Designing a minibinder for an Emiliania huxleyi cystatin domain

The target is a cystatin domain-containing protein from the alga Emiliania huxleyi, and the sequence used may be just one domain of it.

Target sequence: MPGGLRSLDPADARLAEVVAEVYQTQALERATQASGRNGMLTSRPTVVEAASQVVAGTNYFVKLRLASGEYAHARIYDHFGSVTLTAVQVAKSEADPLKYF

The starting binder has 94 residues: QLNSIDVTAIIERNKGNSPETIAAAIRRALREHGLPNARVIIIGRVRSDDDDDDDDDDGDERWQSVIIVFDNPDGSETFRFFRFRRRAPSSSSQ

The site includes a target strand running from Leu85 to Val90, a helix bearing Ala31, Ala34 and Ser35, and charged residues nearby. The binder's third strand pairs with that target strand through backbone hydrogen bonds. Every structure and outcome here is computed, and nothing has been measured. Each variant mutates the running best binder and is compared with it.

1. Does changing asparagine 72 to alanine and glutamate 77 to leucine reduce predicted affinity? Result: Yes, it does. Asn72, on the binder's second strand, grazes target Gln89, while Glu77, on the third, pairs its backbone with target Val90. The variant has no reliable pose, so its contacts cannot explain the loss. The starting design stays.

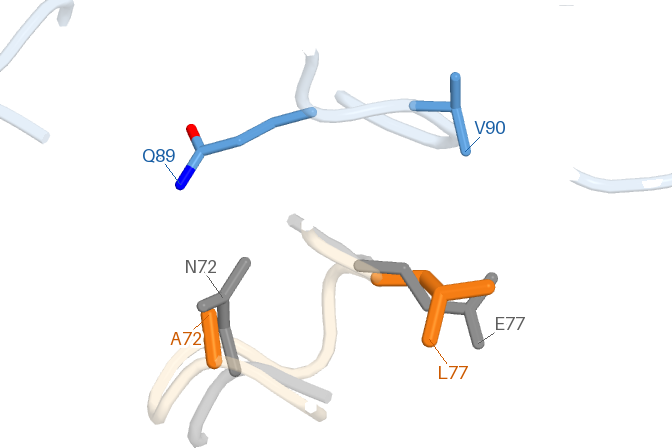
Glutamate 77 to leucine and asparagine 72 to alanine near target Gln89 and Val90, with old side chains gray, new ones orange and target residues blue. Each close-up shows one of several predicted models, with close polar atoms joined by dashes; the discussion ignores those that don't recur across predictions.

2. True or false: arginine 80 to glutamate with phenylalanine 81 to leucine boosts predicted affinity. Result: True, it goes up. On the third strand, Arg80 sits close to the like-charged target Arg75, and Glu80 turns that likely repulsion into a salt bridge. Leu81 keeps most of phenylalanine's packing, losing only target Val88. Charge pairing is the plausible cause, though it is not tested alone. Both mutations enter the running best.

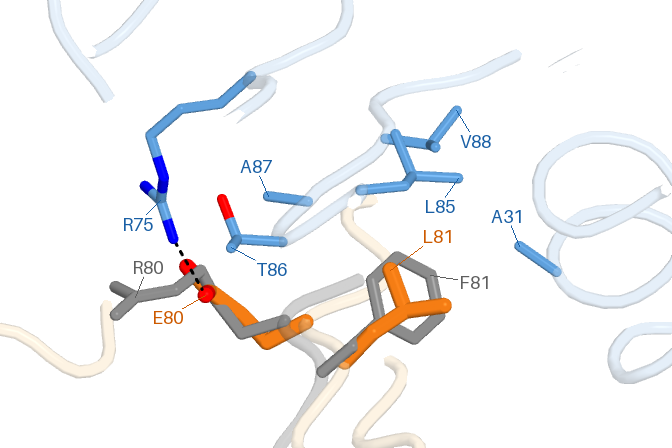
Arginine 80 to glutamate and phenylalanine 81 to leucine beside target Arg75 and Leu85 to Val88.

3. How would you summarise the effect of threonine 78 to serine with leucine 81 to glutamine? Result: Greatly reduced predicted binding. Thr78 hydrogen-bonds to and packs against target Gln89, and Leu81 covers a largely nonpolar patch including target Ala31 and Leu85. No dependable pose emerges, but losing a methyl group and putting an amide on that patch could both hurt.

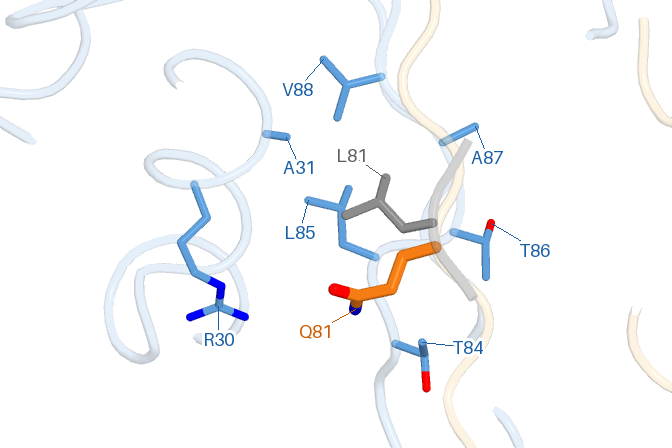
Leucine 81 to glutamine among target Ala31 and Leu85 to Val88.

4. What does isoleucine 43 to glutamate with phenylalanine 79 to valine do to the complex? Result: It is predicted to strengthen it greatly. Position 43, on the first strand, has no steady target contact either way. Phe79 lies against target Ala31, Ser35, Val88 and Val90; Val79 keeps only the Ala31 packing and the backbone bond to Val88. Binder Val69 now reaches target Ala34 and Ser35, while Leu81 leaves target Ala31 and Ala87. This repacking may help, but hardly explains so large a gain. Both mutations are carried forward.

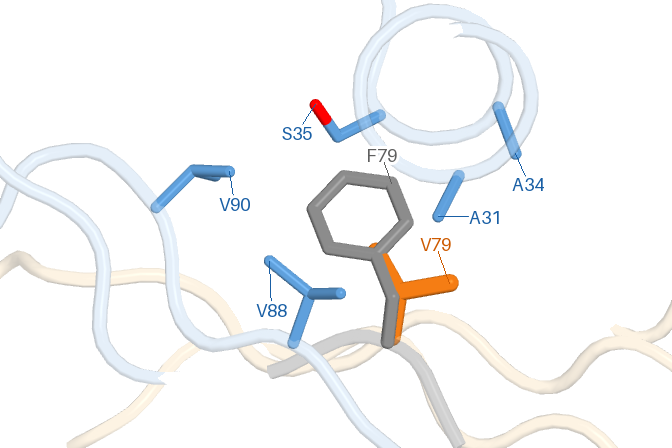
Phenylalanine 79 to valine near target Ala31, Ala34, Ser35, Val88 and Val90.

5. Does glutamate 77 to glutamine with valine 79 to isoleucine lower predicted affinity? Result: No, it leaves it about as is. Glu77's salt bridge to target Arg37 becomes a hydrogen bond, and Ile79 adds packing on target Ser35, Val88 and Val90. The changes may offset each other, or both may matter little. The running best stands.

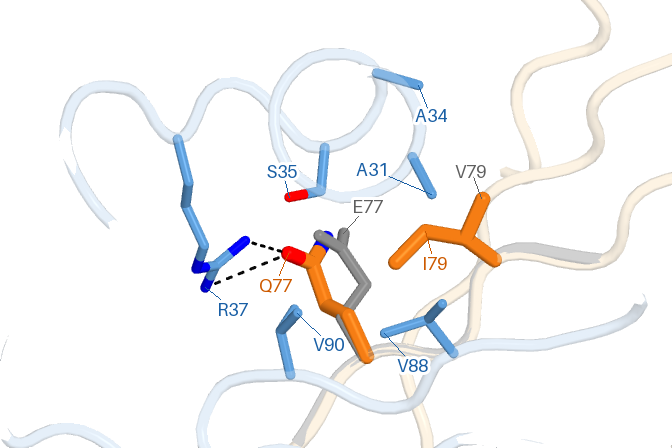
Glutamate 77 to glutamine and valine 79 to isoleucine near target Ser35, Arg37, Val88 and Val90.

6. True or false: aspartate 55 to glycine with glutamate 77 to glutamine raises predicted affinity. Result: False; it stays roughly level. Loop position 55 has no lasting target contact before or after. Gln77 loses the link to target Arg37 but keeps its backbone bond to Val90, suggesting the salt bridge is dispensable. Neither mutation is kept.

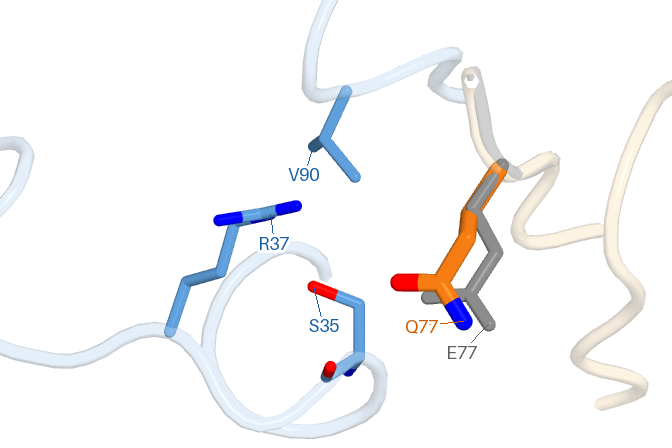
Glutamate 77 to glutamine beside target Ser35, Arg37 and Val90.

7. What is the binding consequence of isoleucine 67 to valine with valine 79 to alanine? Result: Reduced binding, by prediction. Position 67, on the second strand, only brushes target Ala34 in either form. Ala79 loses the packing on target Ala31, and Glu77's salt bridge goes too. Binder Ile41 and Leu81 gain contacts, yet alanine is probably too small here.

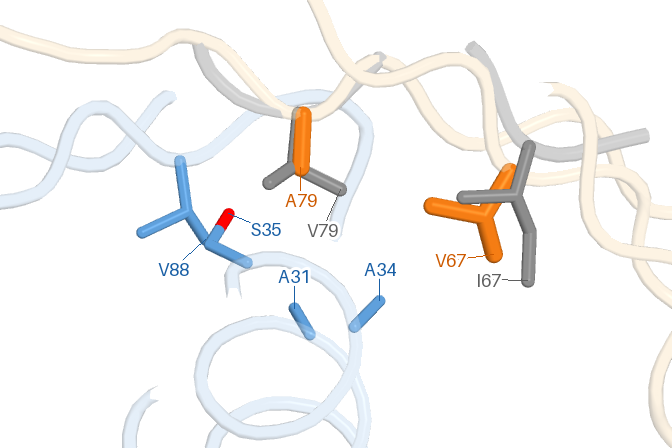
Valine 79 to alanine and isoleucine 67 to valine near target Ala31, Ala34, Ser35 and Val88.

8. What does isoleucine 41 to aspartate with threonine 78 to valine do to the strength of the complex? Result: It weakens the modelled complex. First-strand position 41 loses its light touch on target Ala34. Valine has threonine's shape without the hydroxyl, so the hydrogen bond to target Gln89 disappears and only glancing contact remains. That bond may matter, though the new charge could share the blame.

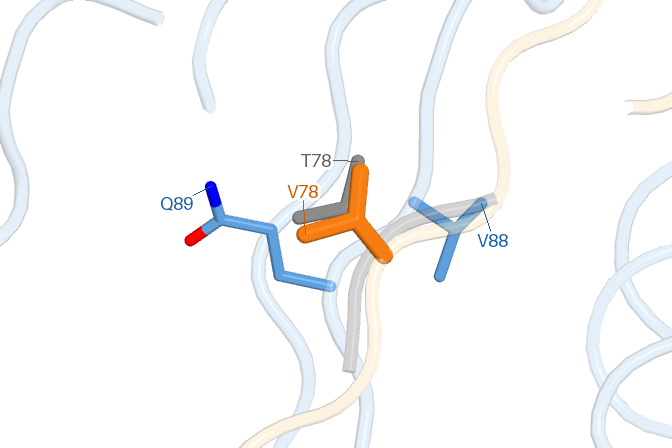
Threonine 78 to valine beside target Val88 and Gln89.

9. Does arginine 39 to leucine with aspartate 74 to phenylalanine reduce predicted affinity? Result: Yes, sharply. First-strand Arg39 hydrogen-bonds to the backbone of target Ala34, and loop residue Asp74 forms a salt bridge with target Lys92. Neither replacement can do so. The pose shifts, Leu39 lands on target Leu85, Thr86 and Ala87, and Thr78 loses its bond to target Gln89. Those polar links may help hold the binder in register.

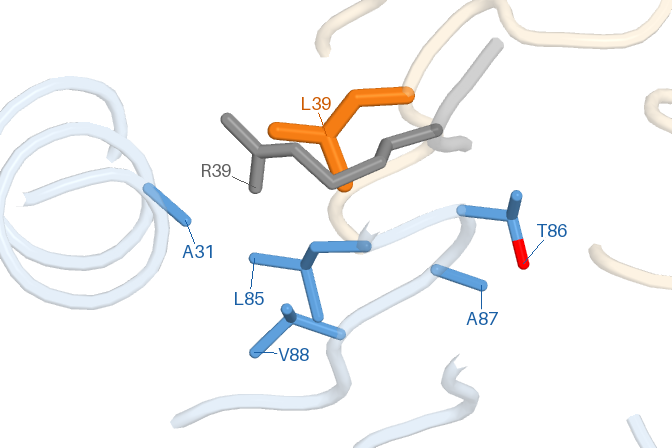
Arginine 39 to leucine near target Leu85, Thr86 and Ala87, with the old binder laid onto the new pose.

10. True or false: glutamate 80 to aspartate with leucine 81 to tryptophan improves predicted affinity. Result: False; it falls a long way. Asp80 still pairs with target Arg75. Trp81 keeps its backbone bond but trades packing on target Leu85 and Thr86 for Ala31, and binder Val69 leaves target Ser35. Tryptophan's bulk is the likelier culprit, although the shorter acid may contribute.

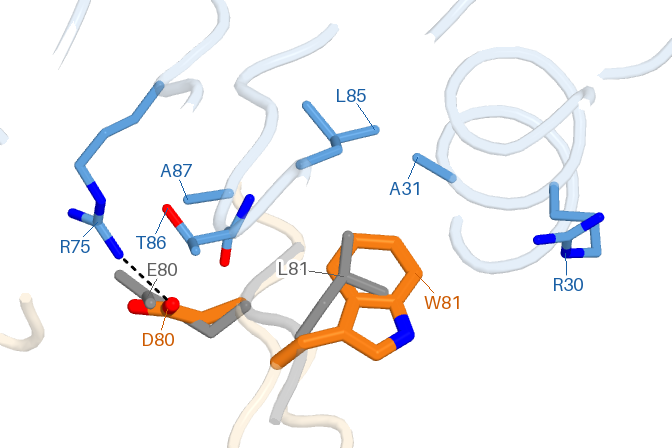
Glutamate 80 to aspartate and leucine 81 to tryptophan near target Ala31, Arg75, Leu85 and Thr86.

11. How does binding respond to aspartate 74 to leucine with valine 79 to serine? Result: Predicted binding is much reduced. The variant cannot be placed with confidence. Leucine has no charge to offer target Lys92, and serine is small and polar where valine packs on target Ala31, so either could be responsible.

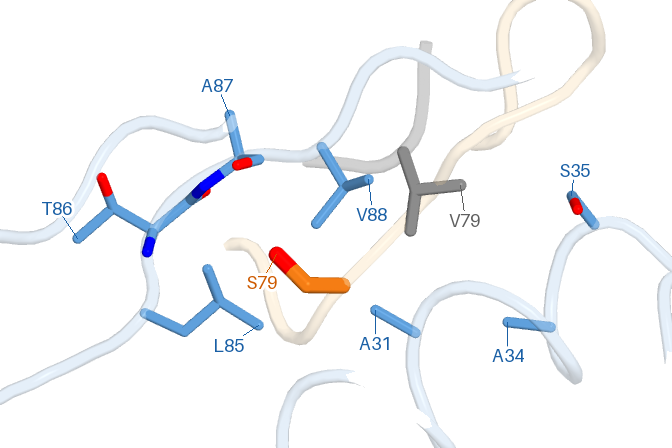
Valine 79 to serine near target Ala31 and Val88, with the variant laid onto the earlier design's pose.

12. What does aspartate 74 to asparagine with leucine 81 to isoleucine do to the complex? Result: Nothing notable is predicted. Ile81 reproduces leucine's contacts with target Leu85 and Thr86. Asn74 gives up the salt bridge to target Lys92 but also escapes the like charge of target Asp96, which may balance out. The running best is unchanged.

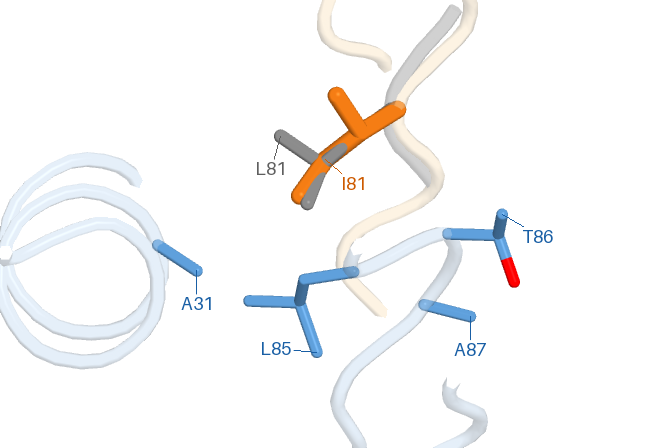
Leucine 81 to isoleucine near target Ala31, Leu85, Thr86 and Ala87.

13. Does isoleucine 41 to valine with valine 69 to tyrosine lower predicted affinity? Result: Yes, by a large margin. Val41 no longer reaches target Ala34. On the second strand, Tyr69 keeps Ala34 but loses target Ser35, which binder Glu77 now touches. A rigid ring may sit poorly against this helix, though such modest contact changes explain little.

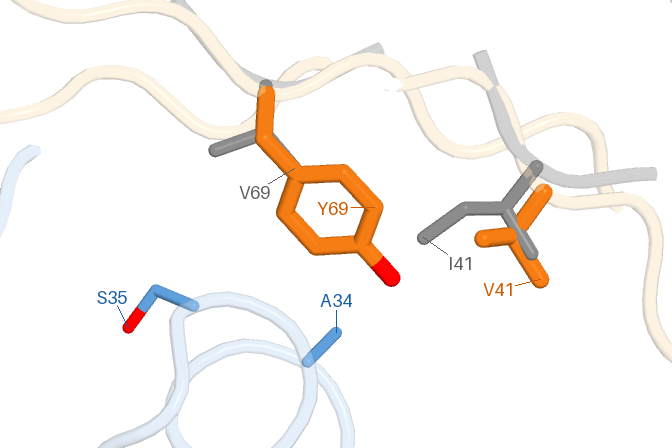
Isoleucine 41 to valine and valine 69 to tyrosine beside target Ala34 and Ser35.

14. True or false: aspartate 74 to alanine with glutamate 77 to aspartate boosts predicted affinity. Result: False; it drops steeply. The salt bridges to target Lys92 and Arg37 both vanish, as does Thr78's bond to target Gln89. New contacts from binder Ser76 and Leu81 do not compensate. Since glutamine is tolerated at 77, losing the polar group at 74 may matter more.

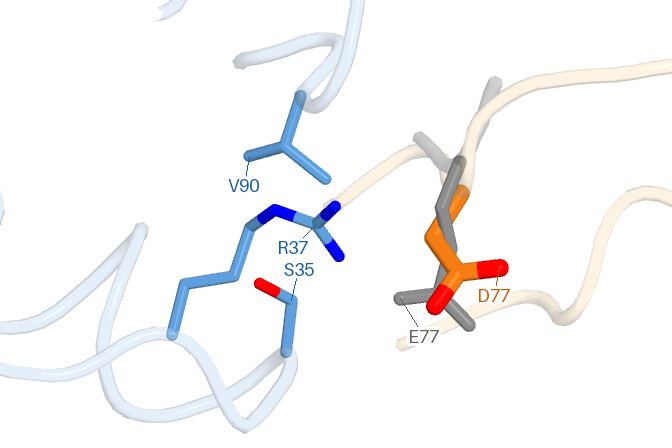
Glutamate 77 to aspartate near target Ser35, Arg37 and Val90.

15. How would you sum up arginine 39 to serine with threonine 78 to leucine? Result: Weaker predicted binding. Ser39 loses the bond to target Ala34, and Leu78 leaves target Gln89 for Phe101. Gains elsewhere, including a salt bridge from binder Glu43 to target Arg30, apparently cannot replace the lost hydrogen bonds.

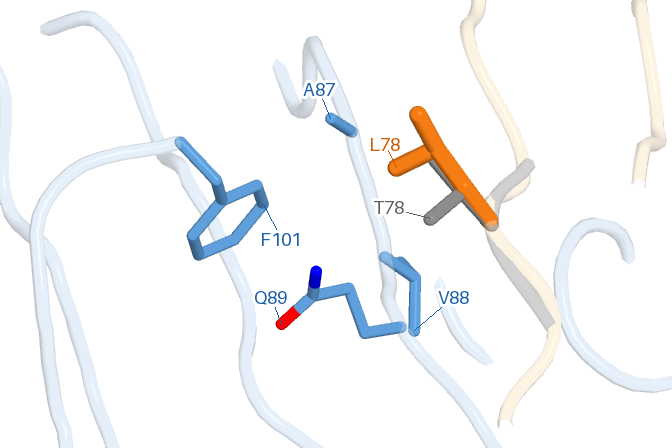
Threonine 78 to leucine near target Gln89 and Phe101.

16. What does glutamate 77 to leucine with valine 79 to isoleucine do to the strength of the complex? Result: Little changes in the prediction. Leu77 drops the salt bridge but keeps its backbone bond to target Val90. Ile79 moves its packing from target Ala31 to Ser35, Val88 and Val90, while binder Val69 loses Ser35. Leucine at 77 is thus tolerated here, so the first variant's loss may reflect Ala72 or the different background. Neither mutation is adopted.

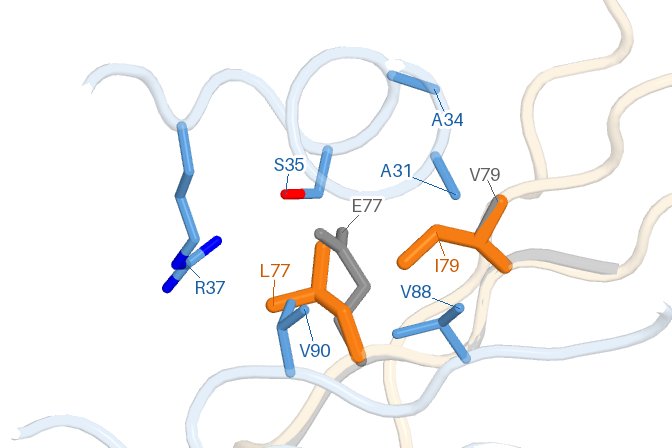
Glutamate 77 to leucine and valine 79 to isoleucine near target Ser35, Arg37, Val88 and Val90.

17. Does valine 69 to methionine with valine 79 to tryptophan reduce predicted affinity? Result: No, it stays about the same. Flexible Met69 keeps target Ala34 and Ser35. Trp79 spreads over target Ala31, Thr32, Ser35, Arg37, Val88 and Val90, and binder Arg39 switches its hydrogen bond to the target Ser35 backbone. There is evidently room for bulk at 79, but extra contact brings no clear gain. The running best stays.

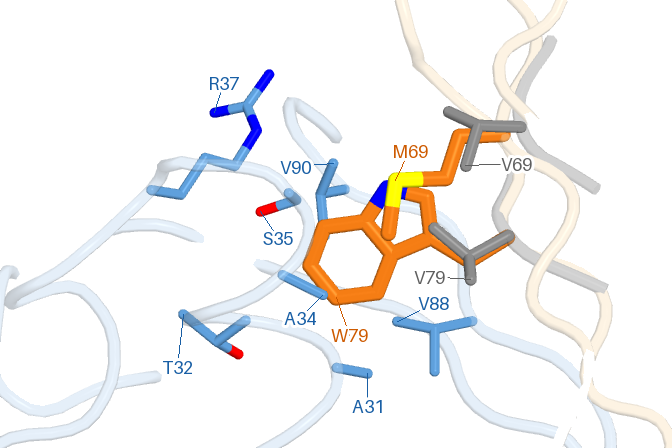
Valine 69 to methionine and valine 79 to tryptophan near target Ala31, Ala34, Ser35, Arg37, Val88 and Val90.

The overall best is variant 4, carrying Glu43, Val79, Glu80 and Leu81. It is predicted to bind far better than the start, and its interface is modelled with confidence.

Final sequence: QLNSIDVTAIIERNKGNSPETIAAAIRRALREHGLPNARVIIEGRVRSDDDDDDDDDDGDERWQSVIIVFDNPDGSETVELFRFRRRAPSSSSQ

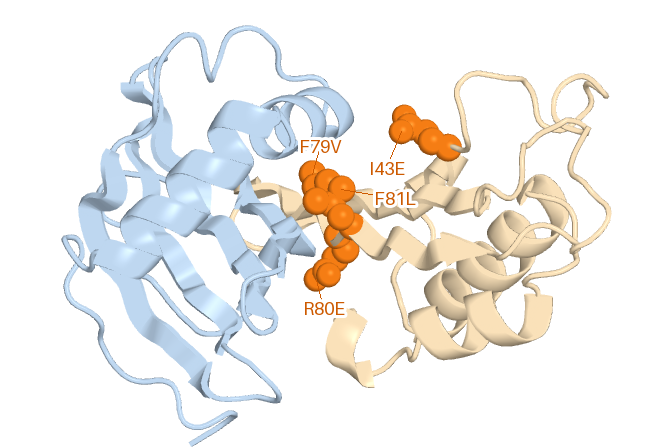
The whole final complex, with the target pale blue, the binder pale orange and side chains that differ from the start as orange spheres.

What does this target want? Because the mutations come in pairs, preferences at single positions remain inferences. The predictions favor a binder strand whose positions 77, 79 and 81 pair with the backbone of target Val90, Val88 and Thr86. Along it, they favor threonine at 78 for target Gln89, glutamate at 80 for target Arg75, and leucine or isoleucine at 81. Position 79 suits a hydrophobic side chain at least as large as valine, while 77 accepts glutamate, glutamine or leucine.

Around that strand, they favor valine or methionine at 69 against the target helix, arginine at 39 to bond with the helix backbone, and aspartate or asparagine at 74 near target Lys92. They argue against nonpolar residues at 74, alanine or serine at 79, glutamine or tryptophan at 81, tyrosine at 69, and replacing Arg39, Ile41 or Thr78.